# Designing a minibinder for a head-tail connector protein

The target is a head-tail connector protein from Eubacteriales, or possibly one domain of it.

Target sequence: MLVLEEVKNHLQVDFNDNDSFIELLIDGAYEYLEDTTGFDFKKSDSSKAKIFCLAIVNECYENRSLTTEKAGQQMSFIMKDILIKLSYEAKKRGKENAKIQN

Starting binder: MTREELIRRLERLMERAIELAPPERREGYREVFQAAISLIASGASLRQIENILEFLIEVVENPETREALREARRRIRELREAQ

Predicted structure:
Amino acid sequence: MLVLEEVKNHLQVDFNDNDSFIELLIDGAYEYLEDTTGFDFKKSDSSKAKIFCLAIVNECYENRSLTTEKAGQQMSFIMKDILIKLSYEAKKRGKENAKIQN
Amino acid sequence: MTREELIRRLERLMERAIELAPPERREGYREVFQAAISLIASGASLRQIENILEFLIEVVENPETREALREARRRIRELREAQ
Repeated sequence: MLVLEEVKNHLQVDFNDNDSFIELLIDGAYEYLEDTTGFDFKKSDSSKAKIFCLAIVNECYENRSLTTEKAGQQMSFIMKDILIKLSYEAKKRGKENAKIQN
Repeated sequence: MTREELIRRLERLMERAIELAPPERREGYREVFQAAISLIASGASLRQIENILEFLIEVVENPETREALREARRRIRELREAQ
């Protein structure tokens, strides 16, 4: 899962004034991803999910009127392709989680 | 290969990928590479770096850029396996 410091480094932010806002954006990005794919990526170590969510958070941070859901809807063609790949990963990880639970 | 050397290499590969891409894909390549570079710069482990490179290989369409990413992944895999 993305952590606050990874996001702050990407945004080149070295002050703490917006930490709570950034954490809300991180949570919102992962919520969008879960709503879209059906899998909670917060508990996974998926580099694809981290890259996807980092891009969403960056868009929302740079455009404060933009929600994570709206940013996800407006994403580039490459980011949409990434979301498709994450949907396949979500299906695979869902099977793995069911196996572990059993 | 050091983390700093990998980052410089990825920055050059990003610029190459953008230059060769159709206009509609250029912003997406910048987004993906910059995010990957940021995660690597933030202290990603060798395993995490290998996974990031594998992902970039999946995204990139240009064969020369893809092969350069595969070479970087091999170097990182070798370092991880030497531990």

All the structures and binding effects here are computed predictions, not measurements.

1. L39I in the binder: good idea or bad idea for binding? Neither, really: predicted binding holds steady, so the starting design remains the baseline. Leu39, on the binder's second helix, rests against the target's Glu6, Lys50 and Leu54. Isoleucine keeps the last two and trades Glu6 for Ile51, apparently an even exchange.

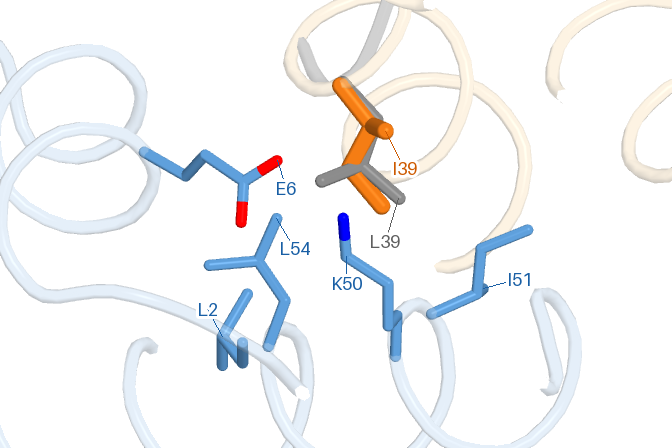
L39I, with the old side chain in gray, the new one in orange, and target residues including Glu6, Lys50, Ile51 and Leu54 in blue. Only one of the repeated predictions is pictured each time, with dashes for its possible hydrogen bonds; a bond that most other predictions lack is treated as absent in the text.

2. Would the Q48E design bind more weakly than the baseline, or more strongly? More strongly, the prediction says. Gln48, on the binder's third helix, only grazes the target's Ser47 and Lys50. Glutamate forms a salt bridge with Lys50, which seems to outweigh sitting near the target's negative Glu6. Q48E joins the baseline.

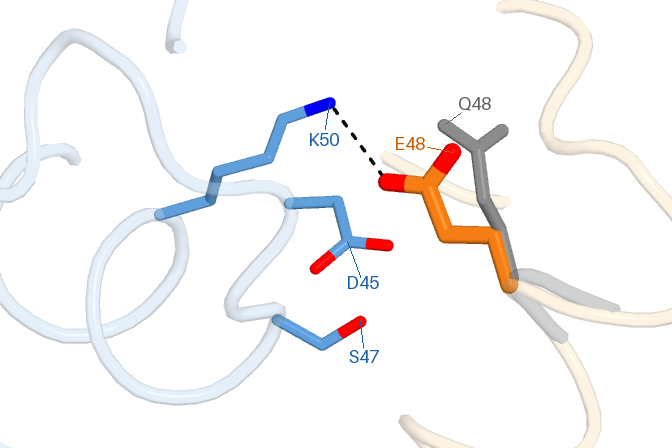
Q48E beside target residues Asp45, Ser47 and Lys50.

3. What do you think: does R25S push affinity up or down? Neither way, as modelled, so Arg25 stays. This second-helix arginine leans on the target's Ile78, while serine just brushes Phe77 and Ile78. The lost packing appears to be worth little.

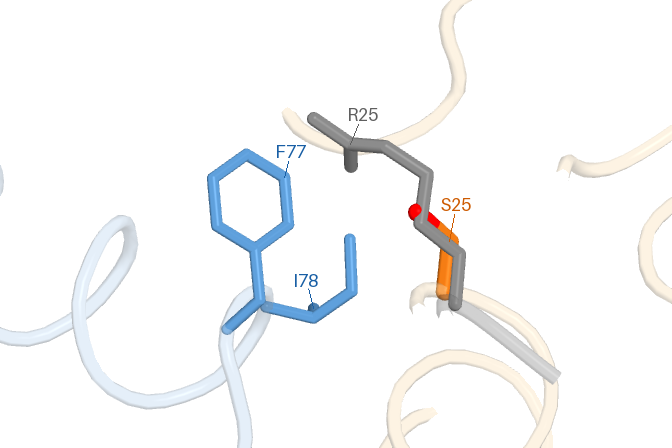
R25S with the target's Phe77 and Ile78.

4. Is N51L a good move or a bad one? A bad one; predicted binding drops. Asparagine and leucine alike hardly reach the target's Ser47 from the third helix. Elsewhere, the binder's Ser42 loses its packing against target Glu6, but the local contacts offer no clear explanation.

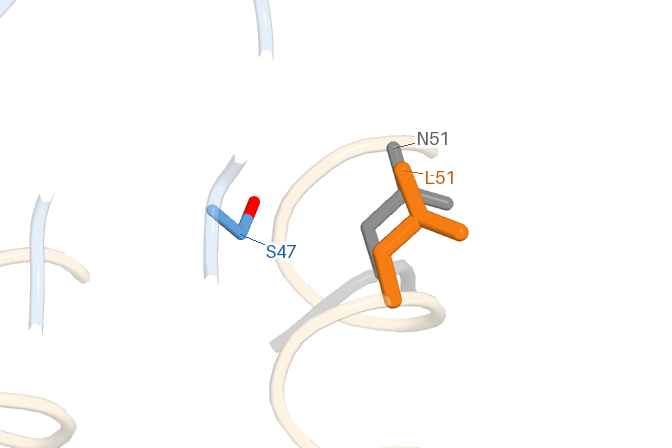
N51L next to the target's Ser47.

5. Would G28L and E31Q together make binding weaker or stronger? Stronger, by prediction, and both enter the baseline. On the second helix, Gly28 scarcely meets the target's Ser76 and Ile78, whereas leucine settles against the hydrophobic Met79 and Ile82. Replacing Glu31 with glutamine gives up a hydrogen bond to target Ser76, but turns a likely repulsion from target Glu59 into a hydrogen bond. The binder's Val59 also picks up target Ile82, while its Tyr29 loses target Ile78. Either mutation, or both, could explain the gain.

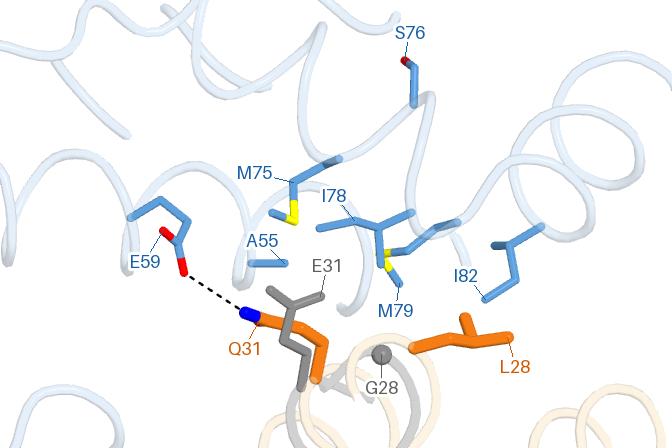
G28L and E31Q among target residues including Glu59, Ser76, Met79 and Ile82.

6. In your view, does Q31W send affinity up or down? Down, in the model. Tryptophan lies against the target's Ala55, Asn58 and Glu59 but forfeits glutamine's hydrogen bond to Glu59, and the binder's Leu39 comes away from target Leu54. Although the binder's Glu27 no longer crowds Glu59's like charge, a slim polar side chain seems to fit better than a bulky ring.

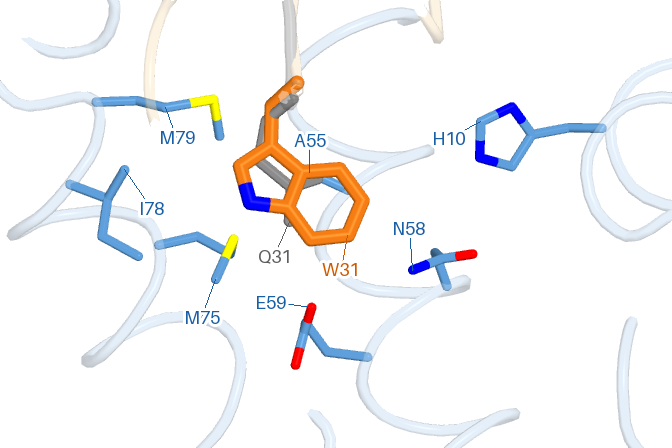
Q31W with nearby target residues, including Ala55, Asn58 and Glu59.

7. How about S38D with L39Y: good idea or bad? Bad; predicted binding falls sharply. In the baseline's second helix, Ser38 hydrogen-bonds to target His10 and Leu39 nestles against target Glu6, Lys50 and Leu54. The double mutant cannot be placed reliably on the target, so there are no new contacts to read. The added charge, the added bulk or both may be responsible.

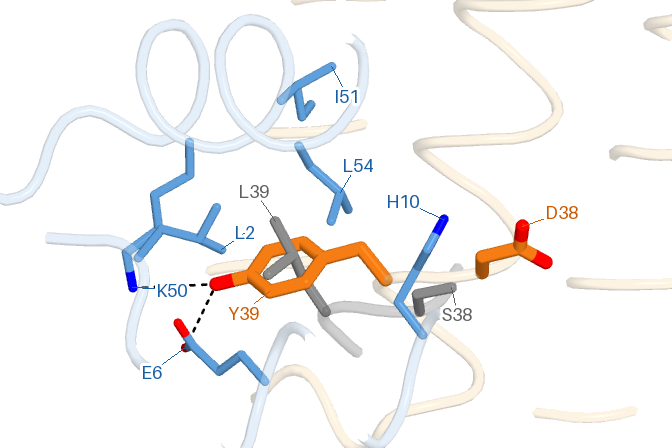
S38D and L39Y with target residues including Glu6, His10, Lys50 and Leu54.

8. Would E48R bind more weakly or more strongly than the baseline? Much more weakly, as computed. Arginine gains a salt bridge and a backbone hydrogen bond with target Asp45, plus a hydrogen bond to target Ser47. But it also puts a positive charge beside the target's Lys50, glutamate's former salt-bridge partner. Complementing that lysine appears to matter more than the new bonds.

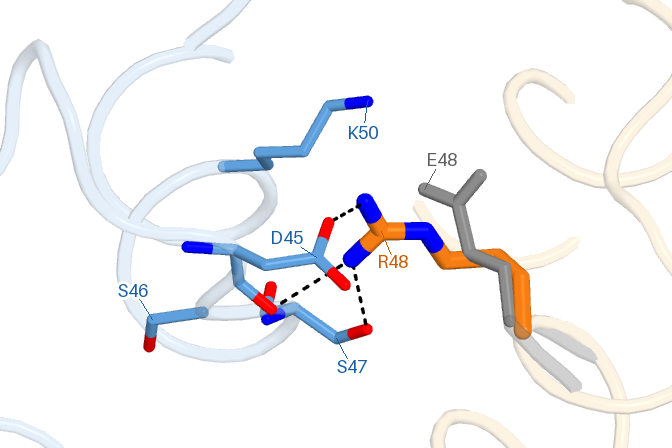
E48R alongside the target's Asp45, Ser46, Ser47 and Lys50.

9. Which way would you expect F55R to move affinity? Down is the prediction. Phe55, on the binder's third helix, sits against the target's Lys48, Ile51 and Ile82. Arginine keeps the first two but brings its positive charge close to Lys48, a plausible source of the penalty. Meanwhile the binder's Val32 gains contact with Ile82, and its Glu48 ends up near the similarly charged target Asp45.

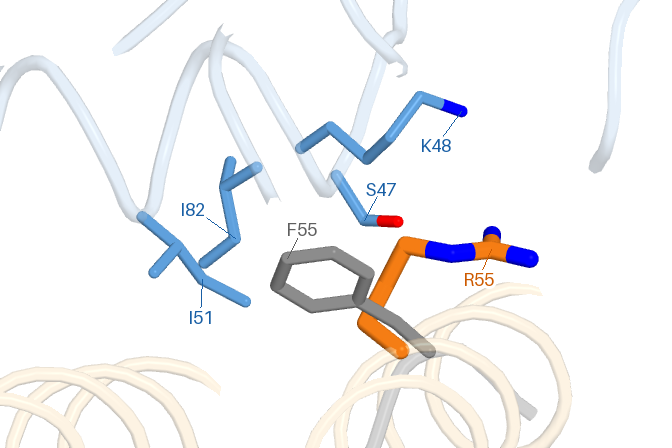
F55R with target residues Ser47, Lys48, Ile51 and Ile82.

10. R25N plus L39Q: good or bad for binding? Bad, with a large predicted loss and no dependable bound arrangement. The binder's Arg25, which in this baseline forms a salt bridge with target Asp81, loses its charge. Its Leu39 turns polar where it met target Glu6, Lys50 and Leu54. Both changes could hurt, and this design cannot separate them.

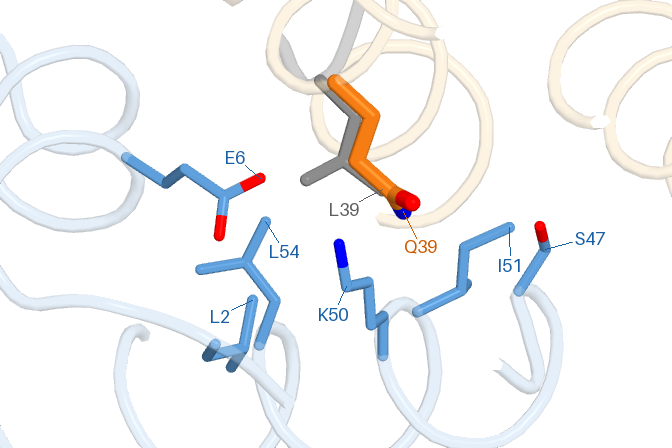
L39Q amid target residues including Glu6, Lys50 and Leu54.

11. Would E58P make a weaker binder or a stronger one? Far weaker, the model suggests. Glu58, on the third helix, only skims the target's Lys48 and Lys85. Proline retains a faint touch on Lys85, and the neighboring binder residue Val59 loses target Ile82. Proline may distort the helix, and it also removes a negative charge near those lysines.

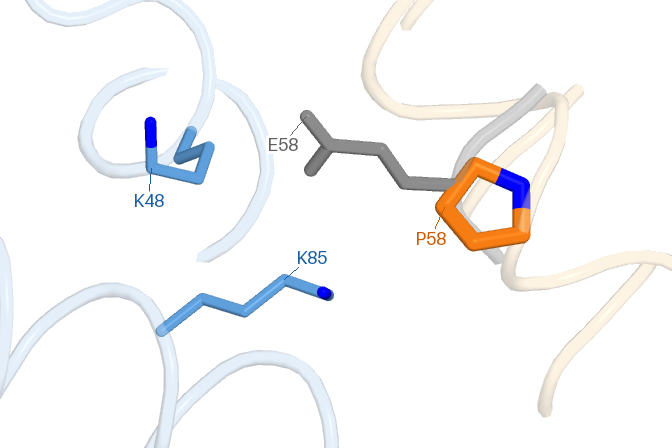
E58P near the target's Lys48 and Lys85.

12. What's your guess for E58W, affinity up or down? Down, according to the prediction. Tryptophan reaches the target's Asp81, Ile82 and Lys85, making fuller contact than glutamate does. That extra packing apparently fails to repay the loss of the negative charge.

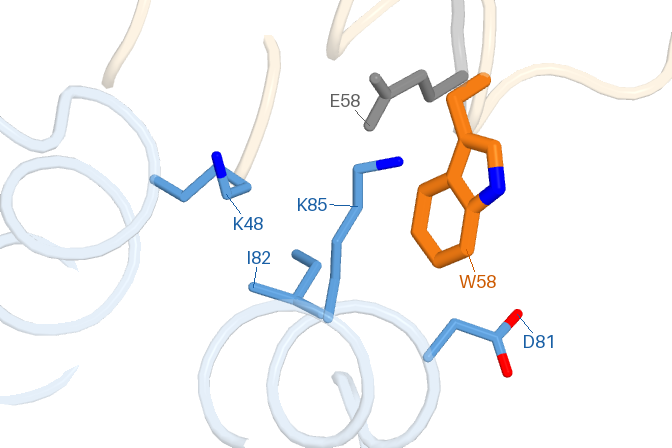
E58W with the target's Lys48, Asp81, Ile82 and Lys85.

13. And E58A, good idea or bad? Bad; computed binding drops steeply, even though alanine rests on the target's Lys85, which glutamate only grazes. Alanine suits helices, so backbone distortion is an unlikely cause. Proline, tryptophan and alanine all remove the charge, suggesting that attraction to the target's lysines matters here, with tryptophan's packing perhaps softening the loss. Glu58 stays.

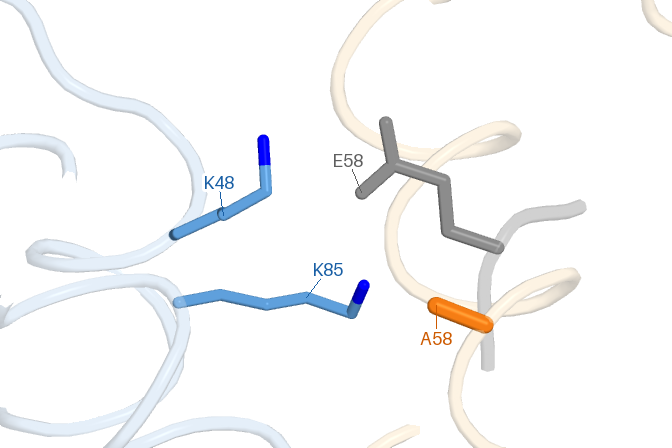
E58A beside target residues Lys48 and Lys85.

14. Would the S38A design hold the target more loosely or more tightly? More loosely, by prediction. Alanine still touches the target's His10 but lacks the hydroxyl with which serine hydrogen-bonds to it. That bond is probably what makes serine useful here.

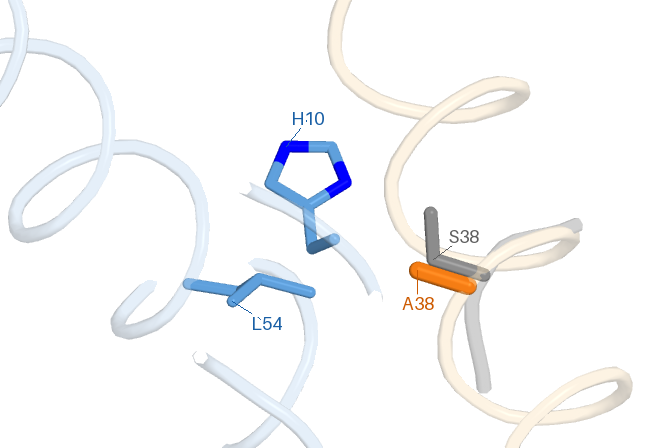
S38A with the target's His10 and Leu54.

15. Would you say F55D drives affinity up or down? Up, and by a large predicted margin. Aspartate gives up phenylalanine's contact with target Ile82 but still fits against target Lys48 and Ile51. It adds a salt bridge to Lys48 and hydrogen bonds to that residue's backbone and to target Ser47. The binder's Gln31 and Val32 also gain packing on target Met79 and Ile82, respectively. Since arginine fares worse here, matching the lysine's charge is a likely explanation. F55D joins the baseline.

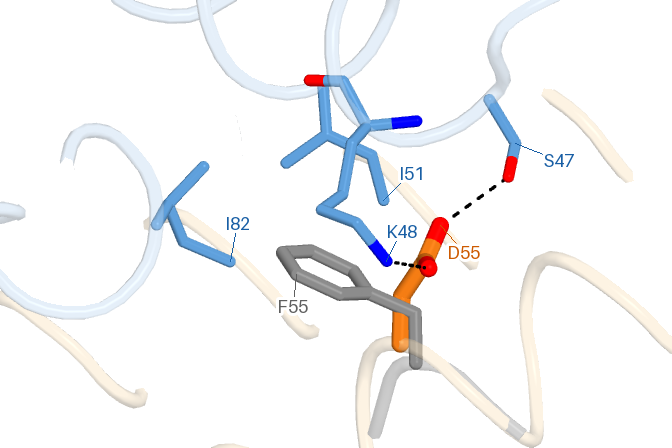
F55D among the target's Ser47, Lys48, Ile51 and Ile82.

16. Is E27S a good or a bad idea? Neither; modelled binding is about the same, and Glu27 stays. This second-helix glutamate lies against target Ile78 and near the negative target Glu59. Serine removes the like-charge pairing but hardly reaches Ile78, and the binder's Val32 loses target Ile51. The effects may cancel.

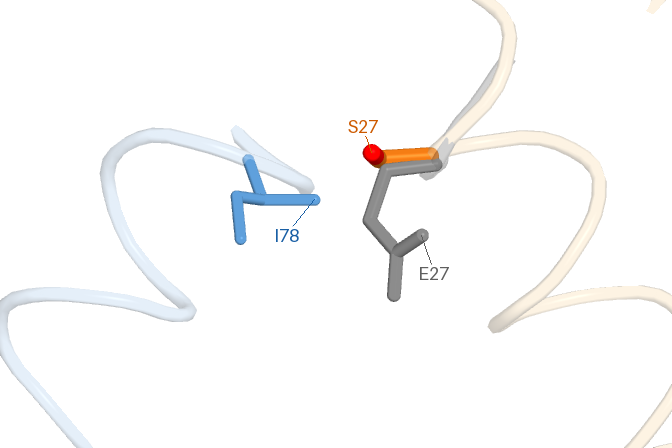
E27S next to the target's Ile78.

17. Would V59L bind more weakly or more strongly than the baseline? Probably neither: the two are predicted to be roughly equal, so Val59 stays. From the third helix, valine contacts the target's Ile82. Leucine adds target Asp81, but the binder's Asp55 loses its packing on target Ile51, possibly offsetting any benefit.

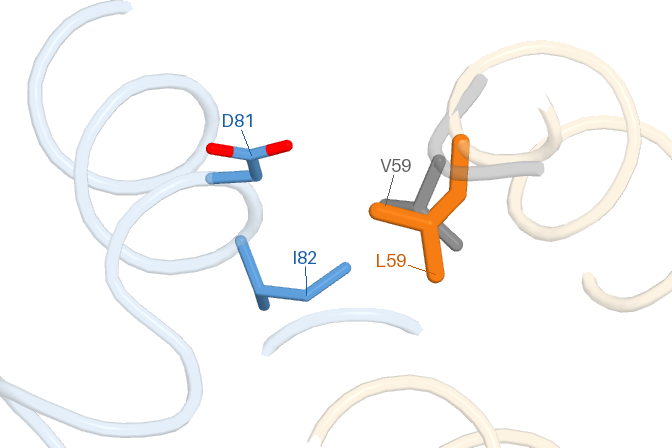
V59L with target residues Asp81 and Ile82.

The best design overall is the one from design 15, carrying G28L, E31Q, Q48E and F55D. It is predicted to bind far better than the start, and its interface is modelled with confidence.

Final sequence: MTREELIRRLERLMERAIELAPPERRELYRQVFQAAISLIASGASLREIENILEDLIEVVENPETREALREARRRIRELREAQ

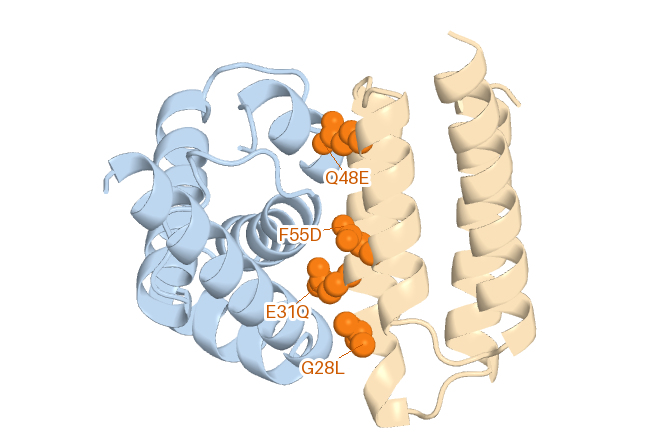
The final complex, with the target in pale blue, the binder in pale orange and the side chains that differ from the start as orange spheres.

So what does this target want? Above all, the predictions favor acidic side chains on the binder's third helix, facing the target's lysines. In the final model, binder Glu48 pairs with target Lys50, while binder Asp55 and Glu58 both pair with target Lys48.

Along the second helix, the favored design uses hydrophobic side chains at Leu28, Val32, Ala35 and Leu39, helped by Val59 from the third, to cover the target's Ile51, Leu54, Met79 and Ile82. Isoleucine at 39 and leucine at 59 do about as well. Polar partners flank this packing: binder Gln31 hydrogen-bonds to target Glu59, and binder Ser38 to target His10. The gain from Leu28 and Gln31 is established in the predictions only as a pair.

The predictions argue against arginine at binder positions 48 or 55, losing the acid at 58 or the hydroxyl at 38, tryptophan at 31, leucine at 51, and the pairs S38D with L39Y and R25N with L39Q. On this surface, they tend to reward matched charges and hydrogen bonds over extra bulk.